An arginine, set among the leucines of one helix, gave a charged landmark to this site on a bacterial methyltransferase domain-containing protein. The binder was a helical miniprotein of 80 residues. All structures and binding outcomes here were computed by a predictive model, and none was measured.

Target sequence: MRITTLEELLEALDELFDDGSDLTRRGAQDPWERVFSQPGHPLASDLPDACLVDWTRQGLLPSGDGLTALDLGCGLGRNARWLARQGYAVTGLDLSPYAVGQARERTPGPDIRYLEGDVLRDPIPGGPFDVVYDSGCFHHLPPHRRLSYLHTLGQVLRPGGWFGLCTFAWGRMGSAKSDLELLRQGQLEGGVGYTLDDLREMFGGLDFVTGSLLSELEPASEPVFQMDFLQAALFRRPE

Starting binder: SRRGRSFDEVAEDFEDVADEFVEEEPPIVGGYTTTPAYAKRLLKLVIMDLMFEEPEKAEDFDFSQEELRDIARRFVRRRR

In silico complex, binder last:
Amino acid sequence: MRITTLEELLEALDELFDDGSDLTRRGAQDPWERVFSQPGHPLASDLPDACLVDWTRQGLLPSGDGLTALDLGCGLGRNARWLARQGYAVTGLDLSPYAVGQARERTPGPDIRYLEGDVLRDPIPGGPFDVVYDSGCFHHLPPHRRLSYLHTLGQVLRPGGWFGLCTFAWGRMGSAKSDLELLRQGQLEGGVGYTLDDLREMFGGLDFVTGSLLSELEPASEPVFQMDFLQAALFRRPE
Amino acid sequence: SRRGRSFDEVAEDFEDVADEFVEEEPPIVGGYTTTPAYAKRLLKLVIMDLMFEEPEKAEDFDFSQEELRDIARRFVRRRR
């Protein structure tokens, strides 16, 4: 057998993580359904991420009127709904059919398009977008699938657009292991922790705007979602 | 022919090929969202790990130097 395409190579490496720890793969069961269906689980929150509120308050993100946004790994839609209230025409994408169904149930009105899809493997309609936001999707990727994510981002993010990302902070949550260690052990340990320097290197084709722990942000004037182990970074794609 | 090459031998072959192509064209993965240096480093890591750490999966590959060049060219030249 020969590997003749990049996707075939990435598929071969997917099998290193066949213990169920790769939450970005489709399977017979939807592991996210258990997470999202538990009342009181933090990911079942209806509150926007503190960083979205803060970036908007600072004028780092534009007014949403006349602009489009993509919420990658939108879950139950908490950030997608907040972005829609800022005036964006929003698309929310999630791998979990349960999450997408619940996001639709929780979202009155036509201003958000929720899609079941795989950010790594499926084309995403409706782009390119003015804003792309990812909260909690990227840090579940196995190292080799960053190639897929970076490709998708280049397709969906408009030149001159903004990319926002919220991940586990290295040393606070998620694996602190190197990419090589993760690949050799074949286990993702619930997700990967990143430093801001890691994110700046990985997204080095974009201009870094700002980054911090969510716990370091100024108190918001509205209820927000935050956890002490989360950090966020905002980037802008050059024109 | 099955692979018994050391990690260093495979890494050297891939480094030479990847260096030549990354500088000439944007990487096919992440083209304008990452840098050529990062894309090259990640591609090297994933290919070398498959060939070294998972030899049973790699045994199905007949990797000649020209096949390594073909794989690297596809990584570098495609904009998917």
């Amino acid at each position: 057998m020969r590997i003749t395409t990049l996707e075939e190579l990435l598929e071969a490496l997917d099998e290193l993580f066949d213990d169920g720890s790769d939450l970005t793969r489709r399977g017979a069961q939807d592991p996210w359904e258990r997470v999202f269906s538990q009342p009181g689980h933090p990911l079942a929150s209806d509150l926007p991420d503190a960083c979205l509120v803060d970036w908007t308050r600072q004028g780092l993100l534009p007014s949403g009127d006349g602009l489009t946004a993509l919420d990658l790994g939108c879950g139950l839609g908490r950030n997608a709904r907040w972005l829609a209230r800022q005036g964006y025409a929003v698309t929310g994408l999630d791998l979990s059919p349960y999450a997408v169904g619940q996001a639709r149930e929780r979202t009155p009105g036509p201003d958000i398009r929720y899609l079941e899809g795989d950010v790594l493997r499926d084309p995403i309609p409706g782009g390119p977008f003015d804003v792309v936001y990812d909260s909690g999707c990227f840090h579940h990727l196995p190292p080799h699938r960053r190639l897929s994510y970076l490709h998708t981002l280049g397709q969906v993010l408009r030149p001159g657009g903004w990319f926002g990302l919220c991940t586990f902070a290295w040393g606070r949550m998620g694996s602190a292991k190197s990419d090589l260690e993760l690949l050799r052990q074949g286990q993702l340990e619930g997700g990967v922790g990143y430093t801001l320097d890691d994110l700046r290197e990985m997204f080095g084709g974009l201009d870094f705007v700002t980054g911090s722990l969510l716990s370091e942000l100024e108190p918001a004037s509205e209820p927000v979602f935050q956890m002490d182990f989360l950090q966020a970074a905002l980037f802008r794609r050059p024109e | 022919s099955r692979r018994g090459r050391s990690f260093d031998e495979v890494a050297e072959d891939f480094e030479d090929v990847a260096d030549e192509f990354v500088e000439e064209e944007p990487p096919i993965v992440g083209g304008y969202t990452t840098t050529p240096a990062y894309a090259k480093r990640l591609l090297k890591l994933v290919i070398m790990d498959l060939m070294f750490e998972e030899p049973e999966k790699a045994e199905d590959f007949d990797f000649s130097q020209e096949e390594l060049r073909d794989i690297a060219r596809r990584f570098v030249r495609r904009r998917r």

Each design was built from and compared with the reference, the best design up to that point.

## Design 1: positions 35, 38 and 60

Mutating Thr35 to Asn, Tyr38 to His and Asp60 to Ile was predicted to weaken binding. The model could not place this binder reliably. Tyr38 had hydrogen-bonded to target Arg146 and lain against Leu150, Glu201 and Met202, so shortening it may have mattered, but Thr35 and Asp60 had also touched the target, at Gly204 and Met1.

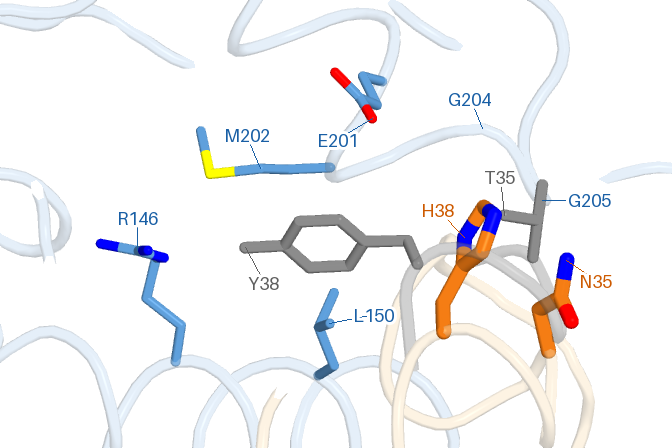
Tyr38 to His and Thr35 to Asn near target Arg146, Leu150 and Gly204, with old side chains gray, new ones orange and target residues blue. The close-ups each come from a single predicted structure, whose polar contacts are dashed; the text goes by what most predictions agree on, which may be fewer bonds.

## Design 2: position 74

Arg74 to Glu left the prediction essentially level. This residue in the last helix only grazed the target, at Thr4 before and Thr5 after, which probably made its charge unimportant.

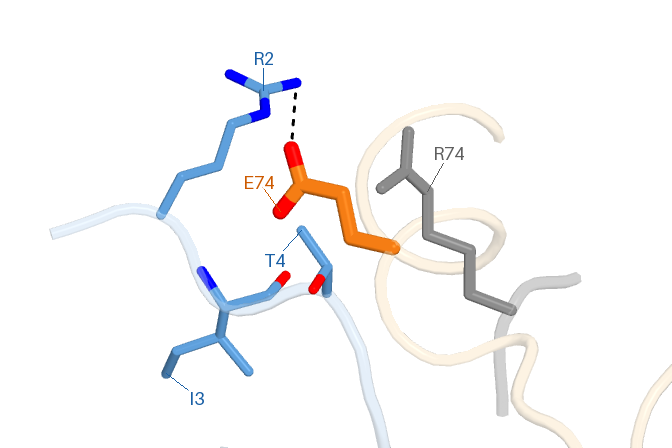
Arg74 to Glu near target Arg2, Ile3 and Thr4.

## Design 3: positions 25, 57 and 79

With Glu25 to Tyr, Lys57 to Leu and Arg79 to Gln, the design came out ahead in the prediction and became the reference. None of the old residues had held a steady contact. Tyr25 and Gln79, both in loops, now reached target Leu6, while Leu57 stayed clear. An aromatic ring suits leucine better than a carboxylate does, although this design did not separate the mutations.

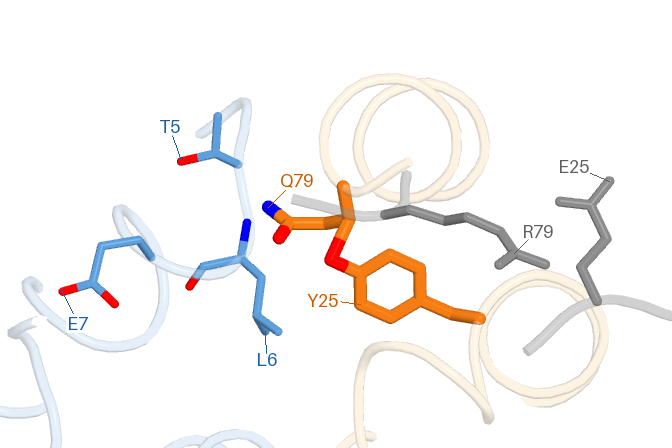
Arg79 to Gln and Glu25 to Tyr near target Thr5, Leu6 and Glu7.

## Design 4: position 14

The predicted effect of Phe14 to Leu was strongly positive, and the mutation was carried forward. Neither side chain made steady contact with the target. Further along the first helix, however, binder Glu24 gained contact with target Thr5 and Leu6, including a hydrogen bond to the Leu6 backbone. The smaller residue may have let that helix settle differently.

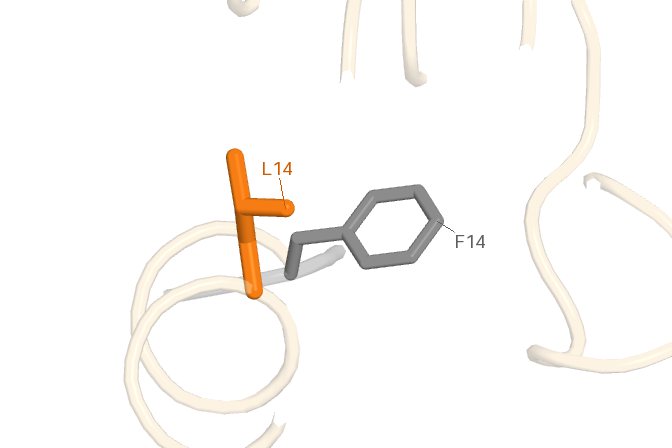
Phe14 to Leu, with no target residue close enough to draw.

## Design 5: positions 10, 27 and 33

Val10 to Ala, Pro27 to Ala and Thr33 to Ser together were superior by the score, giving a new reference. Ala27 added a backbone hydrogen bond to target His151, plausibly using the amide hydrogen that proline lacks. Ser33 kept the hydrogen bonds to the Leu150 and Gly205 backbones and also nestled against Leu150. Position 10 remained off the interface, while binder Tyr25 gained a hydrogen bond to target Ser148. Individual contributions were unresolved.

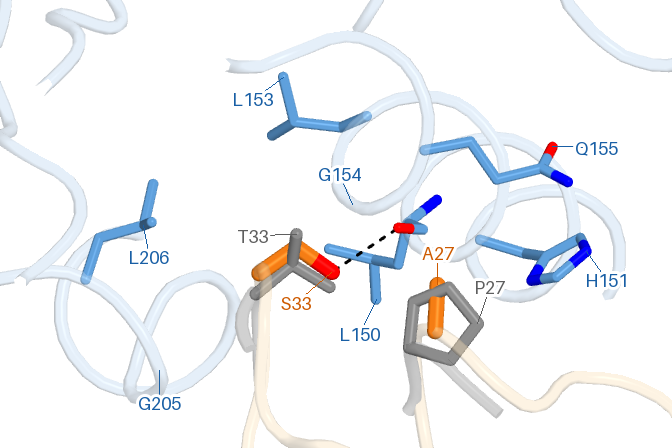
Thr33 to Ser and Pro27 to Ala near target Leu150, His151 and Gly205.

## Design 6: positions 21, 50 and 80

Phe21 to Met, Leu50 to Asp and Arg80 to Asn came out far behind in the prediction. Met21 lost the ring's contacts with target Thr5, Leu6 and Leu9. Asp50 merely brushed Leu13, where leucine had covered Ala12 and Leu13, and the salt bridge from Arg80 to target Asp198 disappeared. Poorer coverage of a hydrophobic surface was a likely cause.

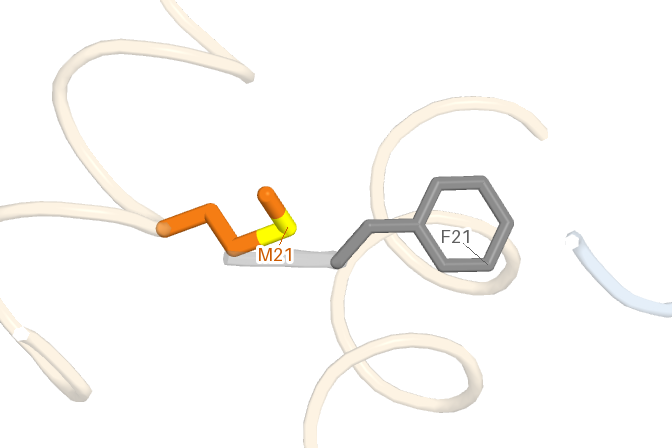
Phe21 to Met, with no target residue within drawing range.

## Design 7: position 25

Tyr25 to Asp was predicted to weaken binding greatly. Tyrosine had bridged target Leu6 and Leu10 on one helix and Leu147, Ser148 and His151 on another. The short, charged aspartate kept none of this, and binder Phe21 and Glu24 also left Leu6, suggesting that the ring steadied its neighbours.

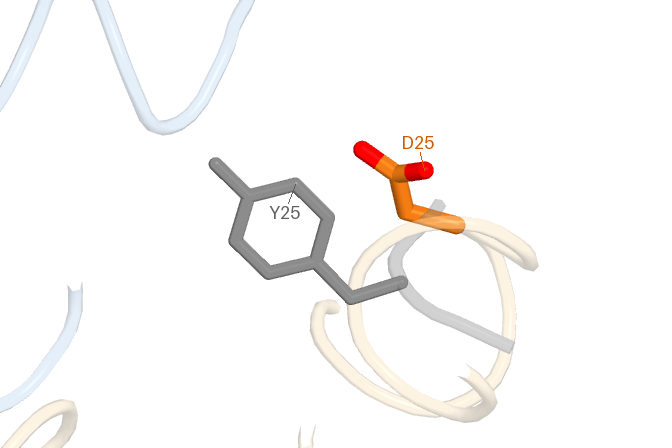
Tyr25 to Asp, shown without target residues because none lies near enough.

## Design 8: positions 46, 49 and 79

The combination of Val46 to Tyr, Asp49 to Tyr and Gln79 to Glu was inferior by the score. Both tyrosines, on the third helix, made additional contacts: Tyr46 hydrogen-bonded to target Asp179 and the Pro143 backbone, and Tyr49 to the Leu183 backbone. Glu79 lost only marginal contacts. Yet binder Leu42, Leu50 and Glu53 parted from target Arg146, Ala12 and Leu16, respectively, so the bulky rings may have displaced the helix.

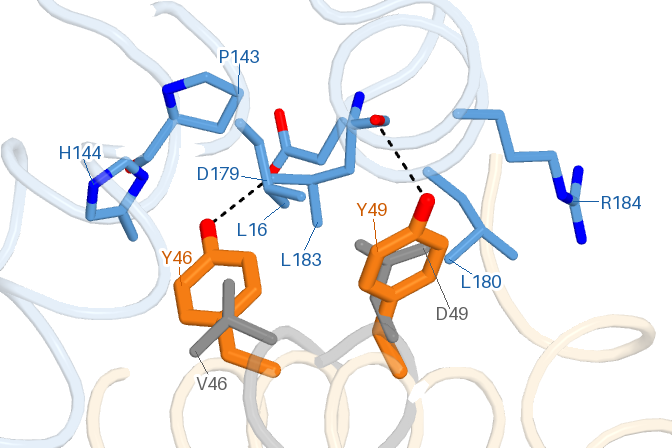
Val46 to Tyr and Asp49 to Tyr near target Pro143, Asp179 and Leu183.

## Design 9: position 49

Asp49 to Glu made no clear difference to predicted binding. The longer side chain kept target Leu183, reached Leu180 and formed a salt bridge with Arg184. Such a pair may gain little if it competes with water.

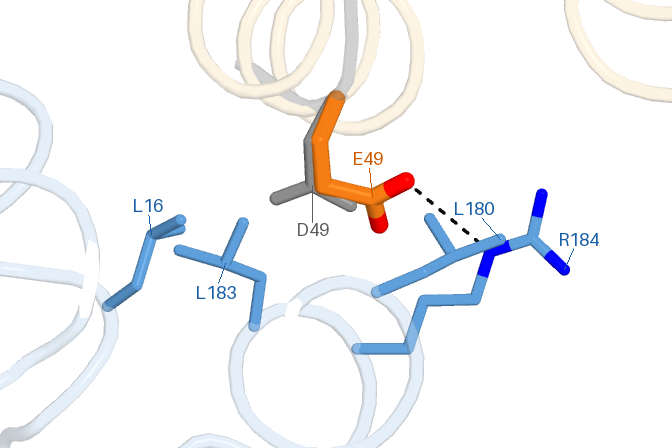
Asp49 to Glu near target Leu180, Leu183 and Arg184.

## Design 10: position 53

The predicted effect of Glu53 to Gln was neutral. Glutamine still rested against target Leu16, and its new hydrogen bond to the Leu183 backbone brought no evident benefit.

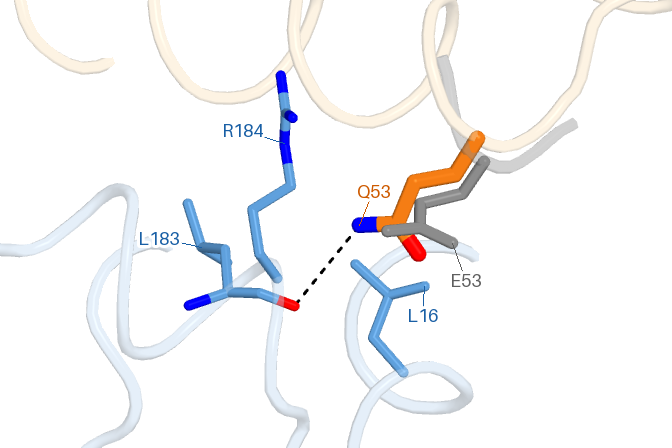
Glu53 to Gln near target Leu16, Leu183 and Arg184.

## Design 11: positions 25, 54 and 80

Tyr25 to Thr, Glu54 to Asp and Arg80 to Asp had a large negative predicted effect. Thr25 retained target Leu6 and His151 but lost Leu10, Leu147 and Ser148. Asp54 gained a salt bridge to target Arg2, while the one from position 80 to Asp198 was lost. Given design 7, removal of the ring was the likeliest cause.

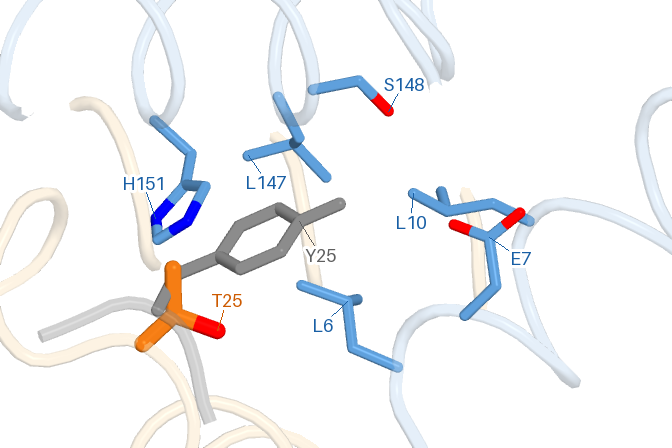
Tyr25 to Thr near target Leu6, Leu10, Leu147, Ser148 and His151.

## Design 12: position 80

Arg80 to Phe roughly tied with the reference in the prediction. The terminal salt bridge to target Asp198 vanished without replacement, so its loss probably did not explain designs 6 and 11.

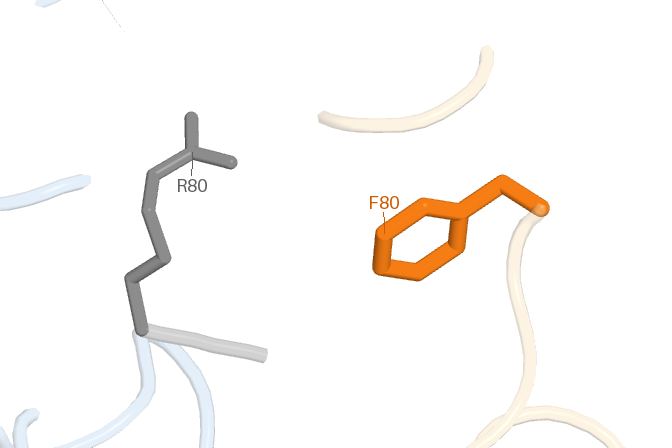
Arg80 to Phe, with no target residue near enough to appear.

## Design 13: positions 32, 49 and 54

Tyr32 to Ser, Asp49 to Phe and Glu54 to Pro were far inferior by the score. No dependable binding arrangement emerged, leaving the cause uncertain. Tyr32 had lain against target Gly154 and Arg237, and Asp49 against Leu183. Glu54 had no steady contact, but proline could have strained its loop.

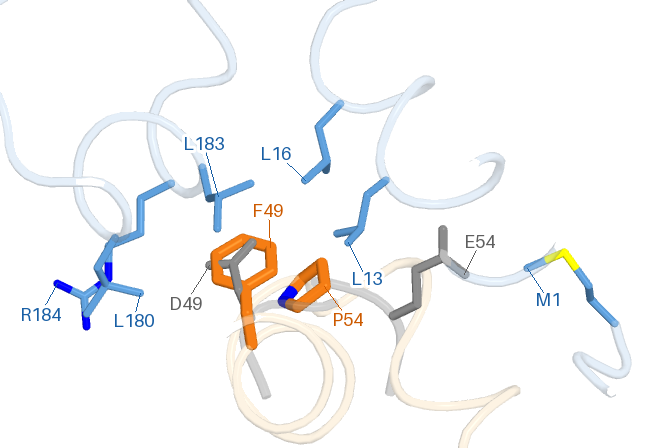
Asp49 to Phe and Glu54 to Pro near target Leu16, Leu183 and Arg184.

## Design 14: position 25

Tyr25 to Glu, restoring the starting residue, came out far behind in the prediction. Like aspartate, glutamate made no steady contact, and binder Glu24 lost its hydrogen bond to the target's Leu6 backbone. Extra length apparently could not make an acid suit this leucine-lined space.

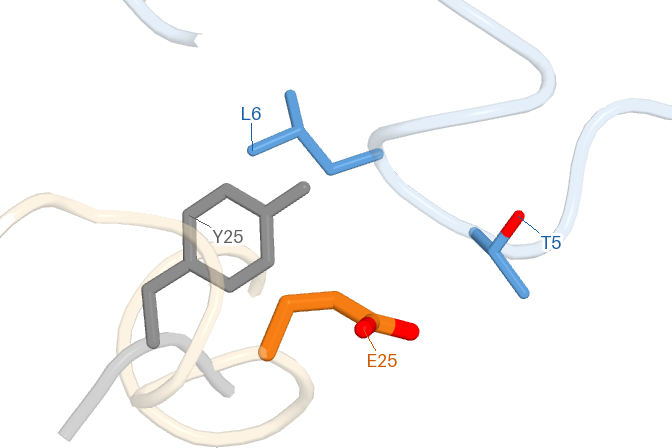
Tyr25 to Glu near target Thr5 and Leu6.

## Design 15: position 53

With Glu53 to Lys, predicted binding was about unchanged. Lysine, like glutamine, kept target Leu16 and hydrogen-bonded to the Leu183 backbone. Charge seemed to matter little here.

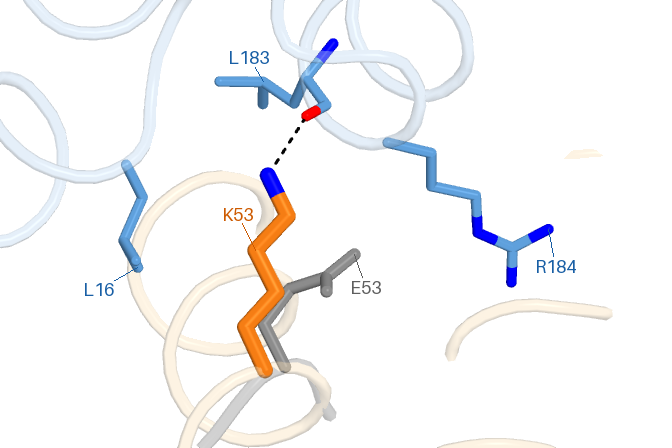
Glu53 to Lys near target Leu16, Leu183 and Arg184.

## Design 16: positions 27, 32 and 38

Ala27 to Lys, Tyr32 to Ala and Tyr38 to Lys were predicted to weaken binding severely. The binder's placement became uncertain. The old residues had engaged target His151, Arg237 and Arg146, respectively. Losing the rings, or bringing lysine near Arg146, could have been responsible, but neither was tested alone.

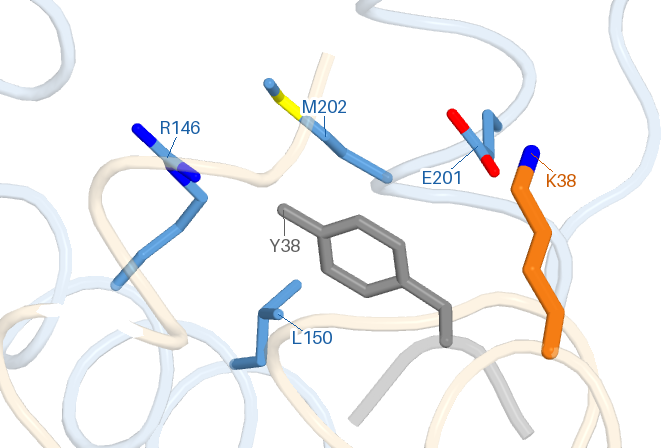
Tyr38 to Lys, overlaid on the reference pose near target Arg146, Leu150, Glu201 and Met202.

## Design 17: positions 25, 27 and 33

For the reversions Tyr25 to Glu, Ala27 to Pro and Ser33 to Thr, the predicted effect was strongly negative. The binder shifted: Glu25 held no contact, Pro27 only skimmed target His151, and binder Phe21 left target Thr5, Leu6 and Leu9. Thr33 kept its hydrogen bonds. Since Glu25 alone had caused a large drop, the cost of the other reversions remained unknown.

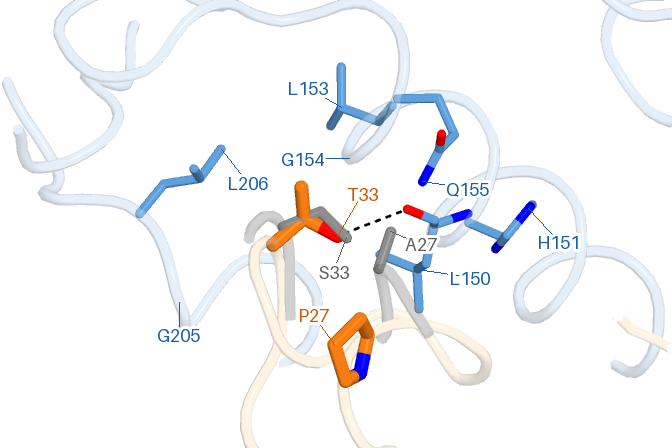
Ser33 to Thr and Ala27 to Pro near target Leu150, His151 and Gly205.

## The final design and the site

Design 5, carrying the mutations of designs 3, 4 and 5, was the overall best. It came out far ahead of the start in the prediction, with a confidently modelled interface.

Final binder: SRRGRSFDEAAEDLEDVADEFVEEYPAIVGGYSTTPAYAKRLLKLVIMDLMFEEPELAEDFDFSQEELRDIARRFVRRQR

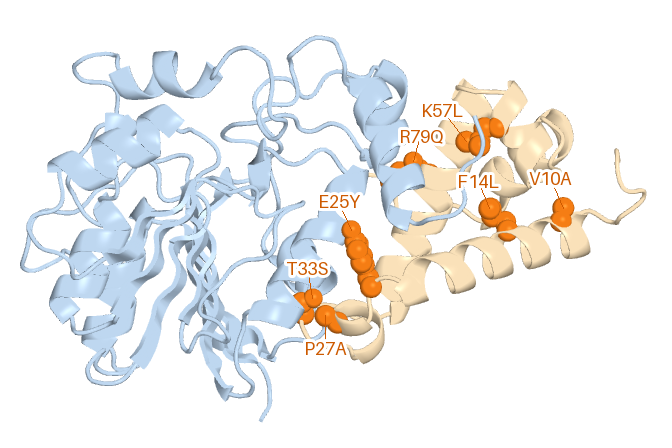
The final complex, with the target pale blue, the binder pale orange and mutated side chains as orange spheres.

The predictions most clearly favored tyrosine at binder position 25, bridging target Leu6, Leu10, Leu147 and His151 and hydrogen-bonding to Ser148. They also favored leucine over phenylalanine at position 14, away from the interface.

Evidence from grouped mutations was less certain. It favored hydrophobic Phe21 and Leu50 against the target's first helix, small Ala27 and Ser33 bonding near His151 and Leu150, and aromatic Tyr32 and Tyr38 beside Arg237 and Arg146.

The predictions disfavored acids at position 25 and, more tentatively, threonine there, aspartate at 50 and paired bulky rings at 46 and 49. The single mutations at 49, 53, 74 and 80 were neutral, so the predictions favored preserving close hydrophobic packing over adding peripheral salt bridges.